Mutations in a nanobody modelled against clathrin heavy chain

The target is clathrin heavy chain from Emiliania huxleyi, or a portion of it; clathrin forms the coat of many transport vesicles. The site is a mostly helical surface, with an aromatic patch (Tyr59, Tyr62, Phe82) and acidic residues such as Asp23 and Glu93. The binder is a nanobody (VHH), numbered sequentially along its chain and not by an antibody scheme.

Target sequence: MLYKRAKKWSKSVELSKKDKVWDEAIETTAESGDSAIAEELINFFVEQKLNTCFAAALYTCYAQLRPDVVMELAWRNNLNDFAMPFMVQTMREITNKLDTLVEKERKKEEAAAEEKKKAEE

Starting nanobody: QVQLQESGGGLVQPGGSLRLSCAASGDSPDIFYVGWYRQAPGHQRELVAVKLDGGGPDYTESVKGRFTISRDNARKMVYLQMNSLKPEDTAVYYCNAITWDPEDGRGPVGRYWGQGTQVTVSS

Predicted starting complex, target first:
Amino acid sequence: MLYKRAKKWSKSVELSKKDKVWDEAIETTAESGDSAIAEELINFFVEQKLNTCFAAALYTCYAQLRPDVVMELAWRNNLNDFAMPFMVQTMREITNKLDTLVEKERKKEEAAAEEKKKAEE
Amino acid sequence: QVQLQESGGGLVQPGGSLRLSCAASGDSPDIFYVGWYRQAPGHQRELVAVKLDGGGPDYTESVKGRFTISRDNARKMVYLQMNSLKPEDTAVYYCNAITWDPEDGRGPVGRYWGQGTQVTVSS
């Protein structure tokens, strides 16, 4: 597994693309965890008019894909129906993370204010 | 955890119809994505149809208008209705599913393949 996280991921994906083994290209990309490889793959599928493969890659490589990249690519190529579930889920995740960080920062400020109050007493 | 089993293949004459089924079993996260692939002898496997929970379906050009993918979420079944079959549709058909873990809040937690079902279209 670790040996596939280096330069071999990119070579393995390129070999699968050359051999037109789309399912292996998608799976290897997902295992790589590499955002650049995932972006390259979805661009390739859109360029090749392989819209079913684009849809498969969105959800197989979900963790590596930036929502802004996916949204723009889908919008420009009339693939919004495939990308909307991706966007809804990623927006939910981003919003939840932001809410968590905002609450964490608020508690940090309260703790600092309480320490300052104790020191003045 | 998720186990996929395809069925419904067989021999059919050109112009005929078949309905493939893909049964998903197990107590696993919800199935979010389903794809049907096929592989003809001497050819690479190709993706022919996809369906998302809340999105799709979509089809490769060679099957548009002839194939229809559908889901029965209560039974955890996915179907591929194949009409107006041609000899070029002869292949082993595979179901592929991606499960989702809403408790984790991110992405697929598993990708599963069925073992395939043979479809043969000939006189």

All structures and effects described here come from computation, not from experiment. Each design mutates the best design so far and is compared with it.

Design 1. G105A+G107D replaces two CDR3 glycines that lie at the fringe of the site, Gly105 by target Gln89 and Glu93, and Gly107 by target Tyr62 and Glu93. After these mutations, the predicted affinity is far lower, and the starting design is retained. The variant has no reliable placement on the target. The loop may need glycine's flexibility at 105, or the new aspartate may repel target Glu93.

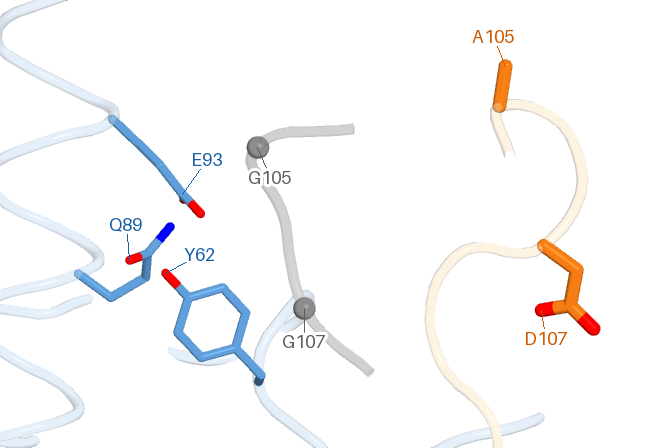
G105A+G107D, laid onto the earlier pose near target Tyr62, Gln89 and Glu93, with old side chains gray, new ones orange and target residues blue. In every panel, a dashed line is a polar contact in that particular model; the discussion ignores those that don't recur across predictions.

Design 2. D53S+R111H changes CDR2 Asp53, which grazes target Pro85, and CDR3 Arg111, which rests against target Thr60. Against the best design so far, the pair is computed to be far worse and is dropped. Its binding mode is uncertain. Histidine is shorter than arginine and mostly uncharged, which may suit this acidic target less well, although Ser53 could also be responsible.

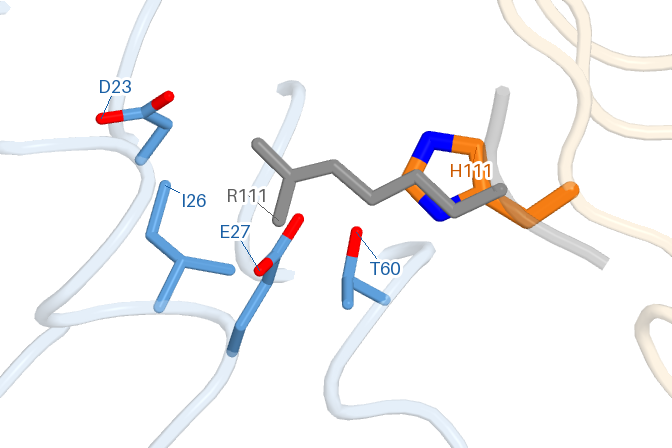
R111H with target Asp23, Ile26, Glu27 and Thr60.

Design 3. F32W+D58T alters CDR1 Phe32, which lies against target Tyr59 and Pro85, and CDR2 Asp58, which contacts target Thr52 and Phe82. The predicted effect is unfavorable for binding, and neither mutation is kept. No dependable complex emerges. Tryptophan may be too bulky here, or threonine may substitute poorly for the carboxylate.

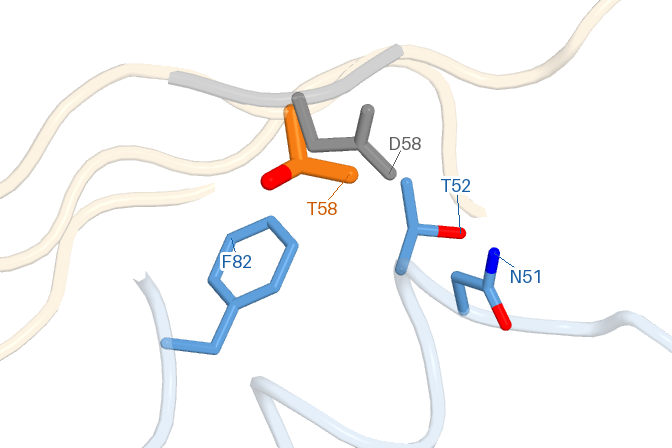
D58T, laid onto the earlier pose, with target Asn51, Thr52 and Phe82.

Design 4. F32V+Y59K changes the same Phe32 together with the binder's own Tyr59, a CDR2 residue in slight contact with target Thr52. The variant shows poorer predicted binding and is discarded. Its position on the target is unresolved. Valine would cover less of target Tyr59 and Pro85; with design 3, this hints that phenylalanine is a suitable size, though both designs carry a second mutation.

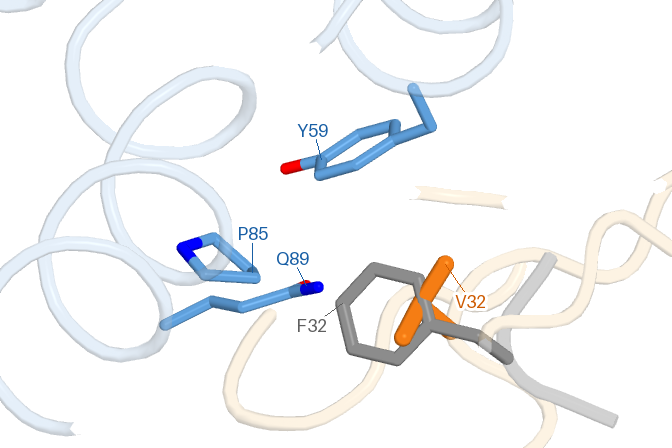
F32V with target Tyr59, Pro85 and Gln89.

Design 5. Y33P+G55R replaces CDR1 Tyr33, which covers target Ala56, and CDR2 Gly55, which brushes target Asp81 and Pro85. For this variant, the interface is predicted to bind far worse, so the starting design stays. The model settles on no clear arrangement. Proline removes an aromatic ring and restricts the backbone, while arginine may crowd the CDR2 turn despite the nearby acid.

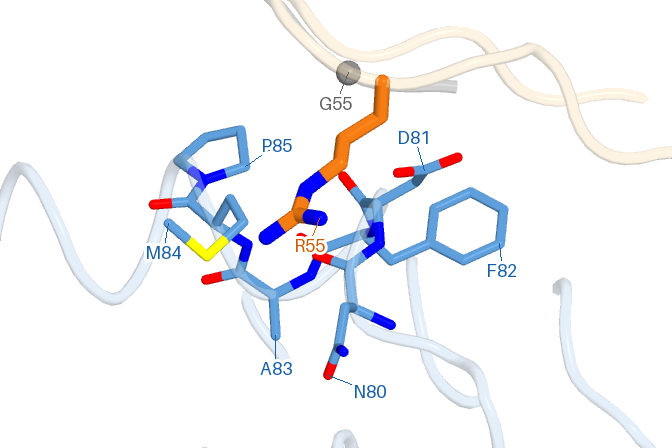
G55R, laid onto the earlier pose, with target Asp81, Phe82 and Pro85.

Design 6. R106F+R111Q exchanges two CDR3 arginines: Arg106, in a salt bridge with target Glu93, and Arg111, against target Thr60. After the exchange, the expected affinity is far lower, and it is not adopted. New contacts cannot be assigned with confidence. Losing two positive charges beside an acidic surface is a plausible cause.

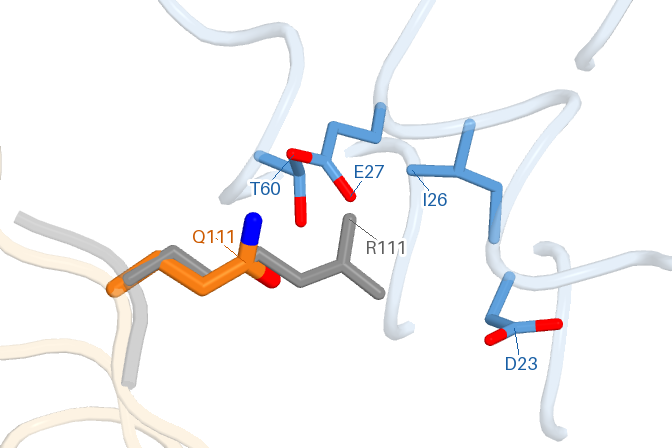
R111Q, laid onto the earlier pose, with target Asp23, Ile26, Glu27 and Thr60.

Design 7. G105E+G107S returns to the CDR3 glycines, both marginally in contact with target Glu93. Relative to the best design so far, the computed result is far worse, and the pair is set aside. The docking is again unreliable. Glu105 would bring a like charge toward target Glu93, and the loss of Gly105, shared with design 1, may itself disturb the loop.

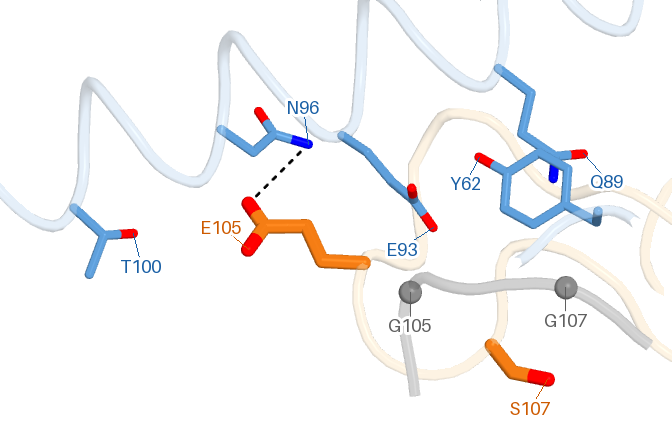
G105E+G107S with target Tyr62, Gln89, Glu93, Asn96 and Thr100.

Design 8. G54Q+R106P changes CDR2 Gly54, which skims target Pro85, and CDR3 Arg106, the partner of target Glu93. The modelled effect is strongly unfavorable for binding, and the starting design remains. No trustworthy geometry results. As in design 6, the charge at 106 is removed, and both mutations could also stiffen their loops.

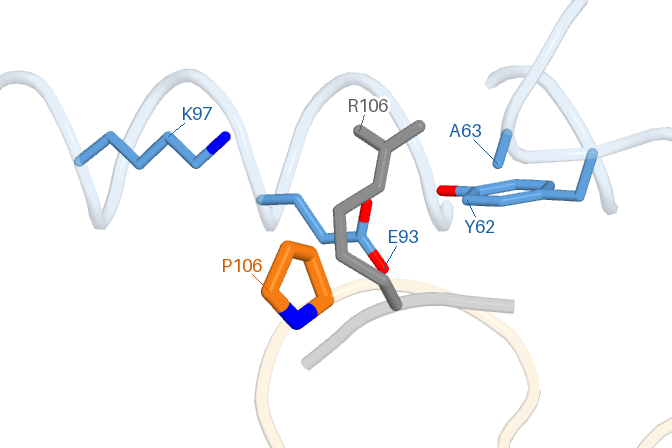
R106P with target Tyr62, Ala63, Glu93 and Lys97.

Design 9. Y33M+V50G replaces CDR1 Tyr33, over target Ala56, and CDR2 Val50, against target Phe82. The variant shows far poorer predicted binding and is not carried forward. Its orientation is undetermined. Losing both a flat ring and a branched side chain probably leaves the middle of the interface underfilled.

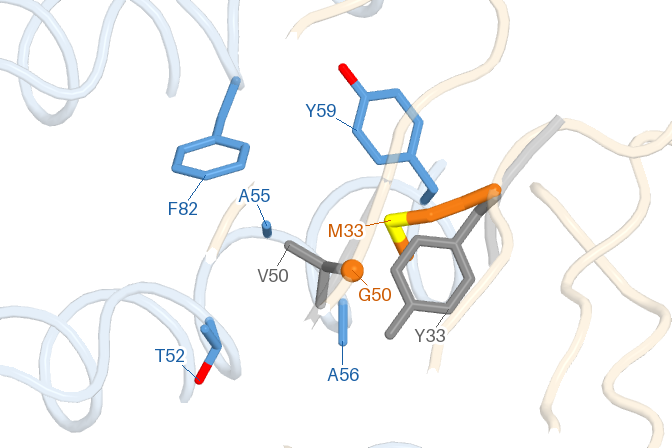
Y33M+V50G, laid onto the earlier pose, with target Thr52, Ala55, Ala56, Tyr59 and Phe82.

Design 10. G56I+I98V alters CDR2 Gly56, just within reach of target Phe82, and CDR3 Ile98, which meets target Tyr59 and Thr60. For this variant, the interface is expected to bind far worse, and both mutations are dropped. The complex is poorly defined. Isoleucine may strain the glycine-rich turn, or valine may be too short to reach target Tyr59.

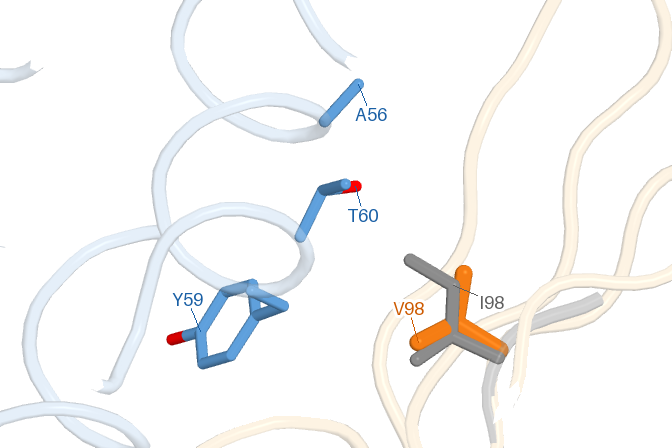
I98V, laid onto the earlier pose, with target Ala56, Tyr59 and Thr60.

Design 11. L52V+G107S changes CDR2 Leu52, which sits against target Tyr59 and Phe82, and CDR3 Gly107, at the margin of target Tyr62 and Glu93. After these mutations, the predicted affinity is far higher, and this becomes the best design so far. Val52 keeps both aromatic partners and adds target Pro85, whereas Ser107 makes no consistent contact. The nanobody shifts: framework Gln44 moves from target Lys20 to Val21, framework Arg45 gains a salt bridge with target Glu27, and CDR2 Asp58 gains a hydrogen bond to the backbone of target Thr52. The shorter valine may let the surfaces seat more closely, but an effect of Ser107 on loop shape cannot be excluded.

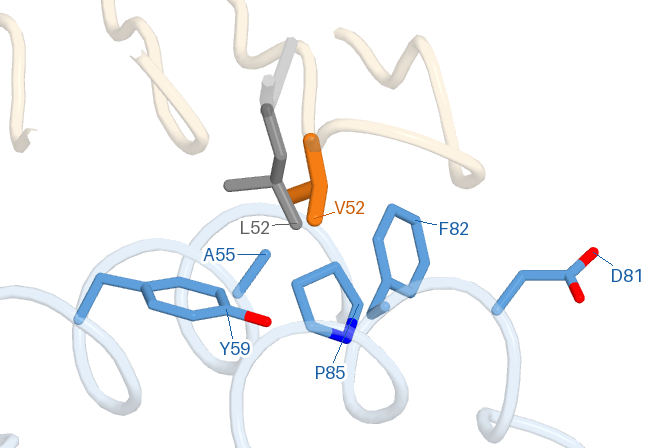
L52V with target Ala55, Tyr59, Asp81, Phe82 and Pro85.

Design 12. V50G+D58T replaces two CDR2 residues that now meet target Thr52. Val50 leans on it, and Asp58 hydrogen-bonds to its side chain and backbone while also touching target Phe82. Compared with the best design so far, the pair is computed to be far worse, so design 11 stands. No credible placement is found. Glycine likely leaves a gap, and threonine may not reproduce the carboxylate's hydrogen bonds.

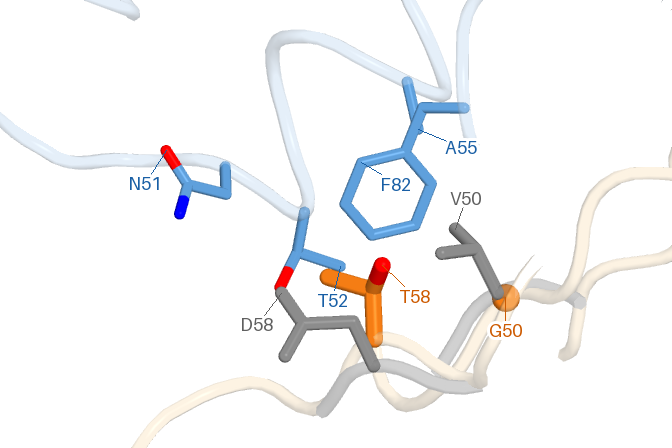
V50G+D58T, laid onto the earlier pose, with target Asn51, Thr52, Ala55 and Phe82.

Design 13. Y33L+V50S changes CDR1 Tyr33, now against target Ala56 and Tyr59, and CDR2 Val50, against target Thr52. The predicted effect is strongly unfavorable for binding, and design 11 is retained. The variant's contacts are uncertain. As in design 9, the ring at 33 and the nonpolar bulk at 50 are lost together, and either could matter.

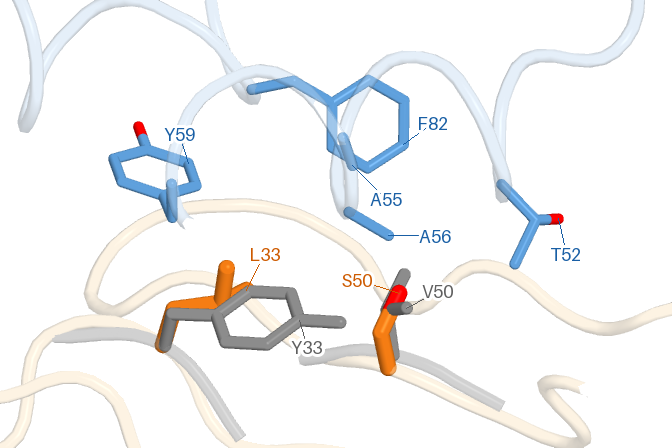
Y33L+V50S, laid onto the earlier pose, with target Thr52, Ala55, Ala56, Tyr59 and Phe82.

Design 14. I98M+R111K alters CDR3 Ile98, which contacts target Tyr59, and CDR3 Arg111, which now forms a salt bridge with target Glu27 and touches Thr60. The variant shows better predicted binding and becomes the best design so far. Met98 stays against target Tyr59, and Lys111 keeps the salt bridge while hydrogen-bonding to target Thr60. Elsewhere, framework Leu47 loses target Cys53, and the side chain of target Thr52 loses hydrogen bonds to binder Asp58 and the backbone of binder Tyr59. The new bond, or a better fit of flexible methionine to the ring, may outweigh these losses.

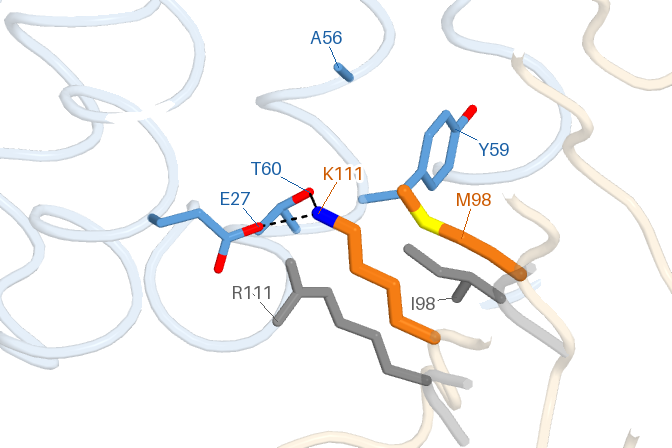
I98M+R111K with target Glu27, Ala56, Tyr59 and Thr60.

Design 15. Y33F+K111R removes the hydroxyl of CDR1 Tyr33, which lies on target Ala56 and Tyr59, and restores arginine in place of CDR3 Lys111, which bonds to target Glu27 and Thr60. For this variant, the interface is predicted to bind about the same, and design 14 is kept. Phe33 preserves both contacts and adds target Ala55. Arg111 keeps the salt bridge but touches Thr60 without a hydrogen bond. The ring and the charge appear to be the essentials, although small opposing effects could cancel.

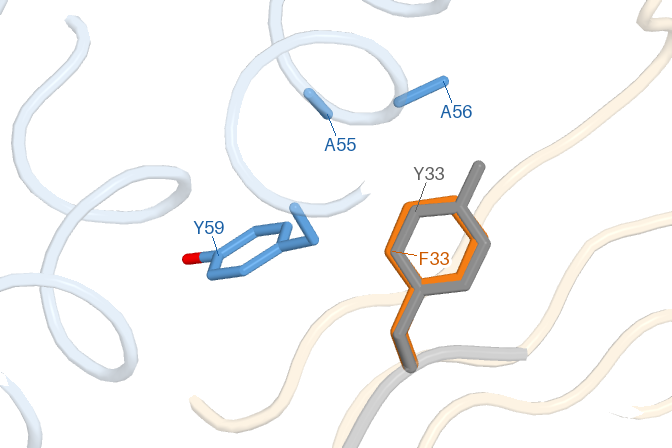
Y33F with target Ala55, Ala56 and Tyr59.

The best design overall is design 14, which carries L52V+I98M+G107S+R111K. It has a confidently modelled interface and is predicted to bind far better than the starting nanobody.

Final nanobody: QVQLQESGGGLVQPGGSLRLSCAASGDSPDIFYVGWYRQAPGHQRELVAVKVDGGGPDYTESVKGRFTISRDNARKMVYLQMNSLKPEDTAVYYCNAMTWDPEDGRSPVGKYWGQGTQVTVSS

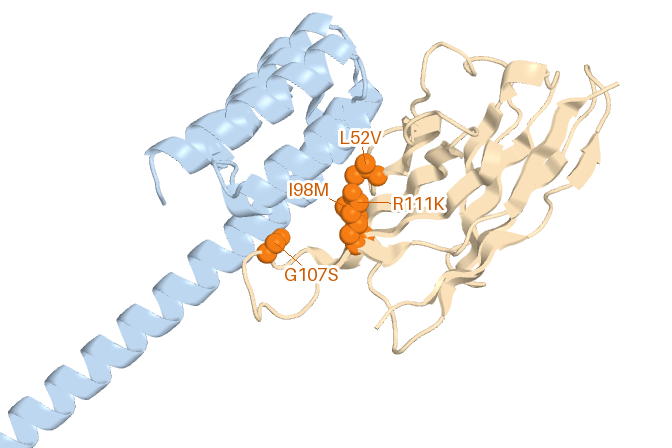
The whole final complex, with the target pale blue, the binder pale orange and side chains that differ from the start shown as orange spheres.

The predictions favor a binder that surrounds target Tyr59 with nonpolar side chains: phenylalanine at 32, an aromatic ring at 33, compact valine at 52, methionine at 98 and tryptophan at 100. Binder Trp100, Pro108 and Val109, none of them varied, cover target Tyr62. Target Thr52 is met by binder Leu47, Val50 and Asp58, the last accepting a hydrogen bond from its backbone. The acidic edge favors long cationic side chains, with binder Arg45 at target Asp23 and lysine or arginine at 111 facing target Glu27.

The predictions disfavor designs that lose the ring at 33, shrink Val50, put threonine at 58, remove the charge at 106 or 111, or replace the glycines at 54 to 56 or 105. Arg106 has no steady target contact in the final model, so its role there is unclear. Because every design changes two residues, these preferences are inferences from pairs.